# A minibinder against a bacterial methyltransferase-related domain

The starting design was a 70-residue, three-helix minibinder, set against a bacterial methylated-DNA-[protein]-cysteine S-methyltransferase DNA binding domain-containing protein.

Target: MSIESSPVPLNKTARIEAIIALIPAGRVVSYGQVADLAGLPGRARLVGKVLRETDKVLPWHRVLGAAGTISLPKGSPSFAEQTGRLQREGVVVIGGRVRMKEWQWQPDLAELLFLLPF

Starting binder: QEEEEEEEAKIRKKVRFTYFMLKSRGLKELRRILKKLKKFFKDNPDKRKYIKAIIKLVEKLIREKEEEEQ

The binder's first helix laid Phe17 and Met21 on a leucine-rich target surface, and Arg25, in the following loop, paired with target Asp36. The other two helices met the target's C-terminal helix, Leu109 to Phe114. All structures here were modeled, and the binding outcomes were predicted from them rather than measured.

## Variant 1

For p.Phe20Met/p.Met21Arg/p.Lys36Ile, the prediction was much weaker binding than the starting design. Binder Phe20 had only grazed the target, but Met21 had rested on target Leu112 and Leu113, and binder Lys36 had paired with target Asp108. No reliable placement emerged. A charge among leucines and a forfeited salt bridge were both plausible causes.

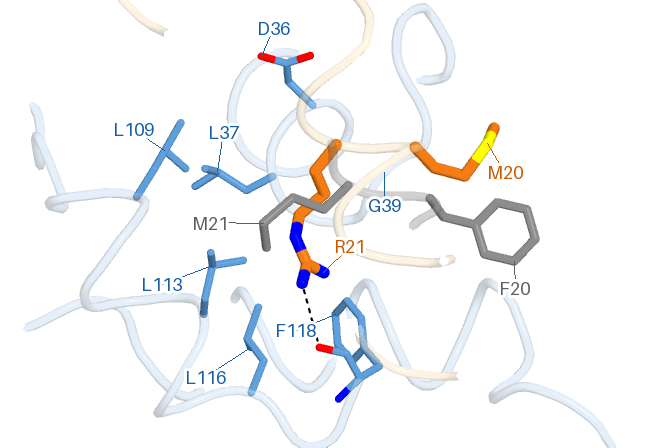
Changes p.Met21Arg/p.Phe20Met near target Leu109, Leu113 and Leu116, with old side chains gray, new ones orange and target residues blue. Throughout, dashed lines are the polar contacts of just the one model drawn; the description keeps to bonds found in a majority of the models.

## Variant 2

Next came p.Phe17Met, which diminished predicted binding. The ring on helix 1 had reached target Leu10, Arg15, Ala38, Leu113, Leu116 and Phe118. Methionine retained only Leu10 and Arg15, apparently filling the site less well in this setting.

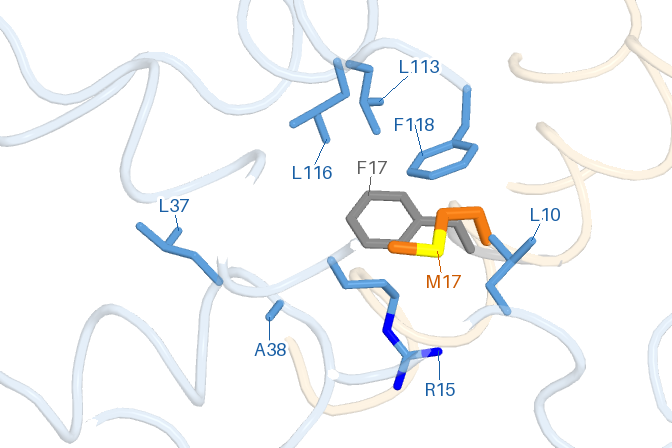
Change p.Phe17Met among target Leu10, Arg15, Leu116 and Phe118.

## Variant 3

Relative to the incumbent, still the starting design, p.Arg16Ile/p.Tyr50Phe left the modeled association about the same. Binder position 16 kept target Leu10 but lost Ser6. On helix 3, binder Phe50 stayed against target Phe114 without tyrosine's hydrogen bond to the Leu113 backbone, suggesting that the hydroxyl was dispensable.

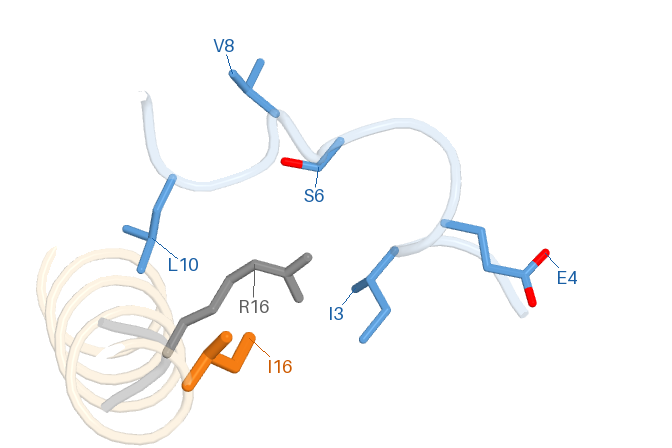
Change p.Arg16Ile beside target Ser6 and Leu10.

## Variant 4

For p.Met21Gln/p.Leu57Glu, the prediction was weaker binding, with no dependable pose. Binder Leu57, on helix 3, had merely brushed target Ile3. A polar amide facing target Leu112 and Leu113 therefore seemed the likelier problem, although neither change was isolated.

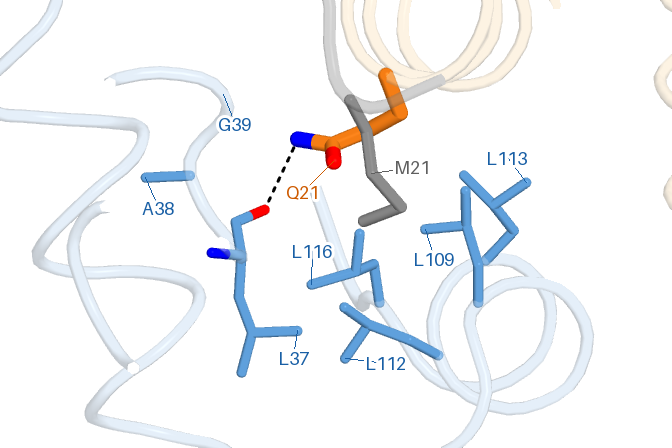
Change p.Met21Gln near target Leu112 and Leu113.

## Variant 5

With p.Thr18Ser/p.Tyr50Phe, predicted binding was enhanced, and this became the incumbent. The smaller binder Ser18 eased away from target Leu113, which binder Phe50 now touched along with target Phe114. Helix 1 seemed to resettle: its Phe17 gained target Ala18 and Ile19, while its Lys14 lost hydrogen bonds to the target backbone at Leu113 and Leu116. Better nonpolar packing may have outweighed those losses.

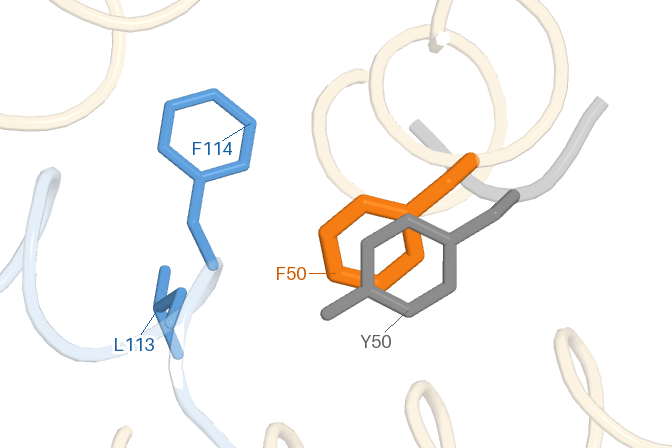
Change p.Tyr50Phe against target Leu113 and Phe114.

## Variant 6

Relative to the new incumbent, p.Phe17Met strengthened the modeled association and was kept. Methionine held target Arg15, Ile19, Leu116 and Phe118, trading Ala18 for Leu10. Binder Met21 also gained target Ile19, and binder Leu22 gained target Leu109. The same change had hurt earlier, so binder Ser18 and Phe50 had probably created a fit that suited a flexible side chain.

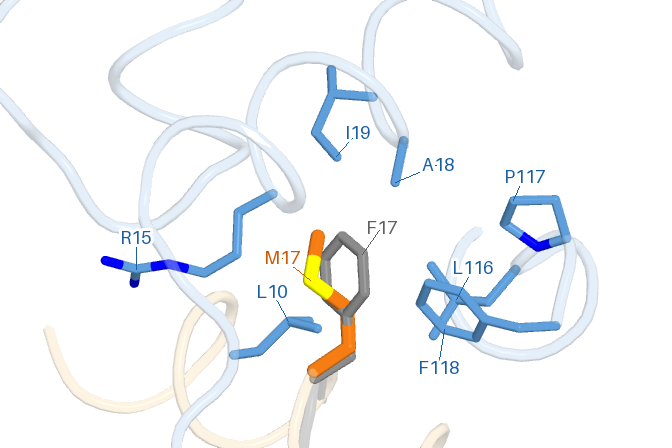
Change p.Phe17Met among target Leu10, Ile19, Leu116 and Phe118.

## Variant 7

For p.Arg16Met, the prediction was essentially unchanged binding, and the incumbent stayed. This helix 1 position kept target Leu10 and added Pro9, so its charge appeared to matter little.

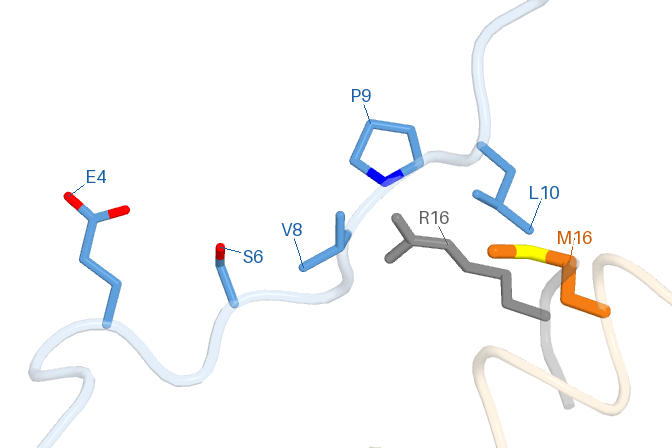
Change p.Arg16Met beside target Pro9 and Leu10.

## Variant 8

Next, p.Phe20Tyr left predicted binding largely unaffected and was not retained. The ring stayed on target Arg15 but lost Leu10, apparently a minor contact for this position.

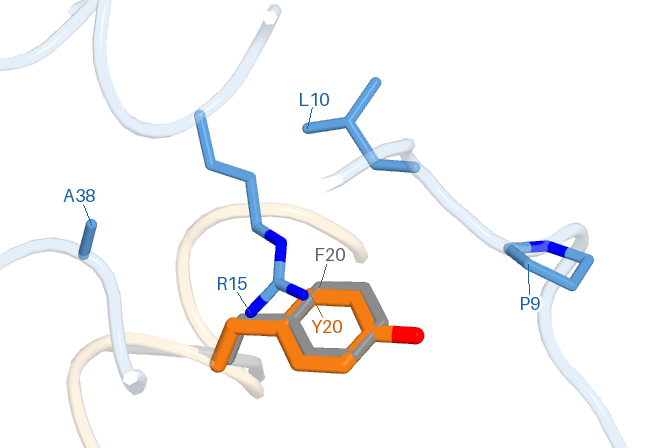
Change p.Phe20Tyr near target Leu10 and Arg15.

## Variant 9

Relative to the incumbent, p.Lys14Val/p.Ile54Ala/p.Lys60Asn greatly weakened the modeled association, leaving the pose uncertain. Binder Lys14 had lain along target Leu116 and Phe118, perhaps beyond valine's reach. The helix 3 positions had made little or no target contact, though shrinking Ile54 might have loosened the binder's own core.

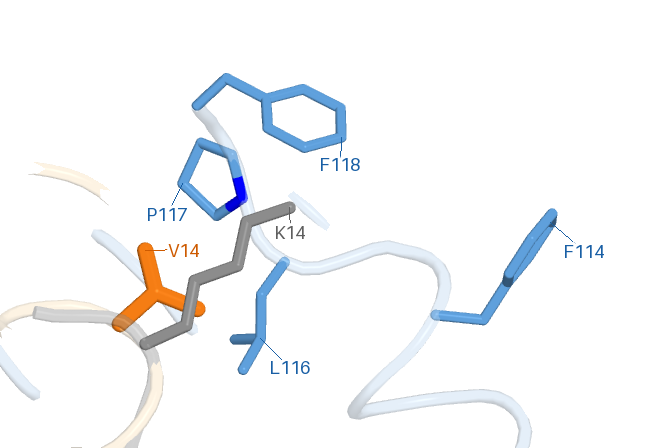
Change p.Lys14Val near target Leu116 and Phe118.

## Variant 10

For p.Met17Ser/p.Phe20Met/p.Arg25Asn, the prediction was far weaker binding, without a convincing complex. The binder gave up its central hydrophobic side chain, its ring on target Leu10 and Arg15, and the charge paired with target Asp36. Any of these could have contributed.

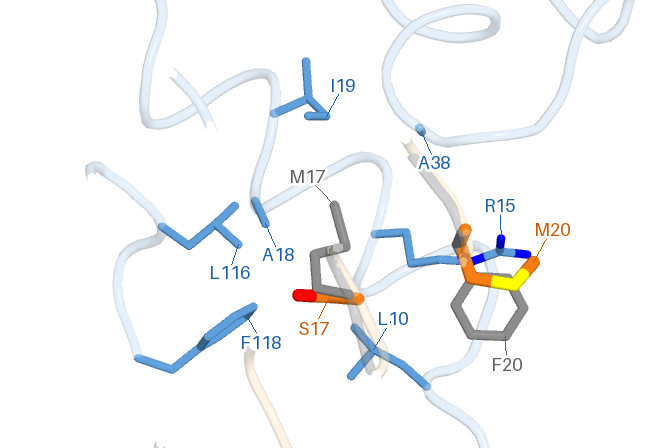
Changes p.Met17Ser/p.Phe20Met, overlaid on the earlier design's pose, near target Arg15, Ile19 and Phe118.

## Variant 11

With p.Gln1Asn/p.Asn44Arg/p.Lys47Glu, predicted binding was enhanced, and all three changes were carried forward. None of these loop positions had touched the target consistently. Now binder Arg44 formed a salt bridge with target Glu111, and binder Glu47 leaned on target Phe114. This extension of the interface probably explained the gain, since binder Asn1 remained uninvolved.

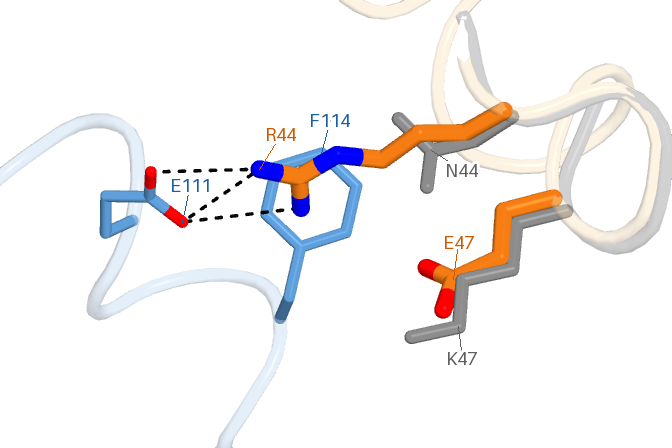
Changes p.Asn44Arg/p.Lys47Glu beside target Glu111 and Phe114.

## Variant 12

Relative to the incumbent, p.Phe20Tyr/p.Lys36Arg/p.Phe40Thr weakened the modeled association. Binder Tyr20 kept target Arg15, and binder Arg36 bridged to target Glu111 as well as Asp108. However, Thr40 on binder helix 2 lost target Ala110 and Glu111, retaining only Phe114, and binder Ser18 left target Leu113. The extra charge pair apparently could not repay the lost packing.

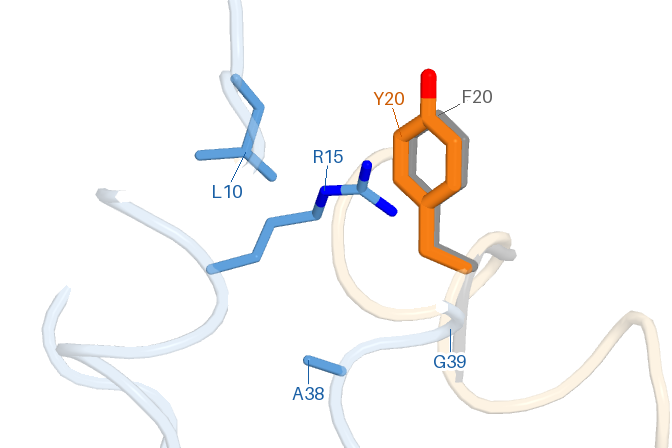
Change p.Phe20Tyr near target Arg15 and Gly39.

## Variant 13

For p.Arg25Leu/p.Ile33Lys/p.Phe40Leu, the prediction was far weaker binding, and no trustworthy pose was found. The changes removed the charged partner of target Asp36, put a charge where isoleucine had met target Leu109, and took a ring away from target Phe114. Their separate costs could not be resolved.

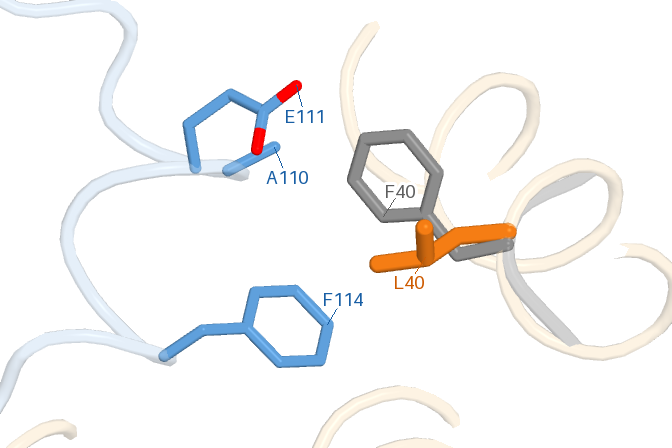
Change p.Phe40Leu, overlaid on the earlier design's pose, near target Ala110, Glu111 and Phe114.

## Variant 14

With p.Phe40Trp/p.Glu47Met/p.Ile51Leu, predicted binding was sharply diminished. All three positions kept their partners, including target Phe114, but binder Arg44 lost its salt bridge to target Glu111. Bulkier tryptophan may have disturbed that corner, though the contacts hardly explained so large a drop.

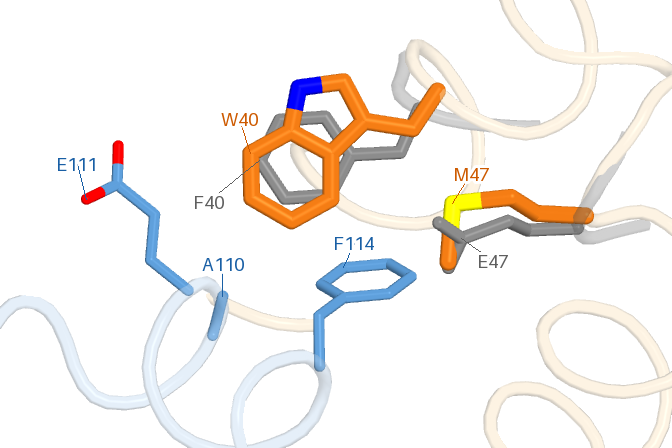
Changes p.Phe40Trp/p.Glu47Met around target Glu111 and Phe114.

## Variant 15

Relative to the incumbent, p.Ile33Val greatly weakened the modeled association. This helix 2 residue still touched target Leu109, while target Leu113 lost binder Ser18 and gained binder Leu22, among other small shifts. Removing one carbon may have altered how the helices sat together, but the contacts gave no clear reason for the size of the effect.

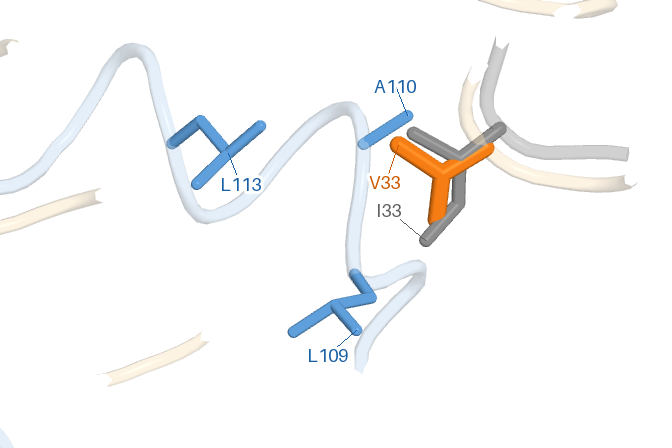
Change p.Ile33Val near target Leu109 and Leu113.

## Variant 16

For p.Arg16Ile/p.Ser24His/p.Ile51Thr, the prediction was improved binding, making this the incumbent. In the binder's loop, Ser24 had lacked a steady partner, whereas His24 hydrogen-bonded to the backbone and side chain of target Asp36 and rested against Pro41. Binder Ile16 and Thr51 kept target Leu10 and Phe114, respectively. Histidine seemed the likeliest contributor, though it was never tested alone.

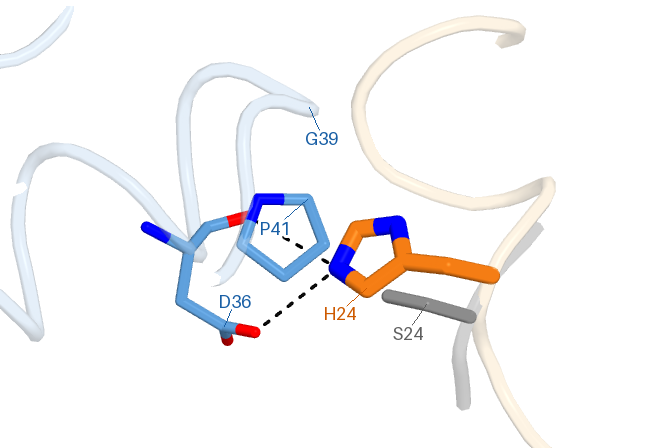
Change p.Ser24His beside target Asp36 and Pro41.

## Variant 17

With p.Met17Val/p.Phe20Glu/p.Arg25His, predicted binding was greatly diminished. Binder Val17 reached only target Pro9 and Phe118, and binder Glu20 scarcely met target Arg15. Binder His25 kept target Leu109 but lost both salt bridge and hydrogen bond to Asp36, whose side chain also lost its hydrogen bond to binder His24. The hydrophobic center and the polar anchor seemed to suffer together.

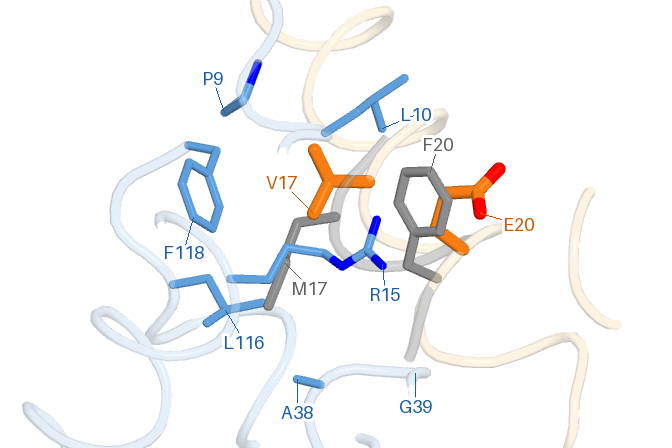
Changes p.Met17Val/p.Phe20Glu near target Pro9, Arg15 and Phe118.

## The final design and what the target wants

Variant 16 was the best overall, with a confidently modeled interface and far better predicted binding than the start. It carried p.Gln1Asn/p.Arg16Ile/p.Phe17Met/p.Thr18Ser/p.Ser24His/p.Asn44Arg/p.Lys47Glu/p.Tyr50Phe/p.Ile51Thr.

Final binder: NEEEEEEEAKIRKKVIMSYFMLKHRGLKELRRILKKLKKFFKDRPDERKFTKAIIKLVEKLIREKEEEEQ

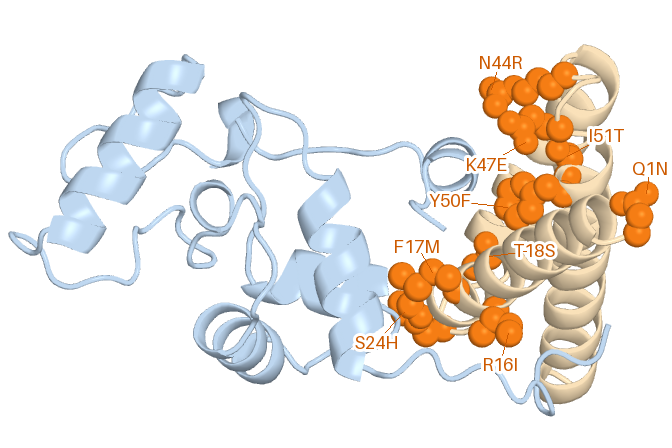
The final complex, with the target pale blue, the binder pale orange and side chains differing from the start as orange spheres.

The predictions favored a hydrophobic center, with binder Met17 and Met21 covering target Ile19, Leu113, Leu116 and Phe118, flanked by the binder's long Lys14 and an aromatic residue at 20. Methionine at 17 was preferred only once binder Ser18 and Phe50 were present. Along the target's C-terminal helix, the models favored binder Ile33 on target Leu109, and binder Phe40 and Phe50 around target Phe114.

At the rim, they favored matched polar partners: binder His24 and Arg25 for target Asp36, and binder Lys36 and Arg44 for target Asp108 and Glu111. Binder position 16 was tolerant. The clearest thing to avoid was shortening binder Ile33. On the evidence of combined changes only, the predictions also disfavored small residues at binder position 17, polar ones at 21, and replacing Lys14, Arg25 or Phe40.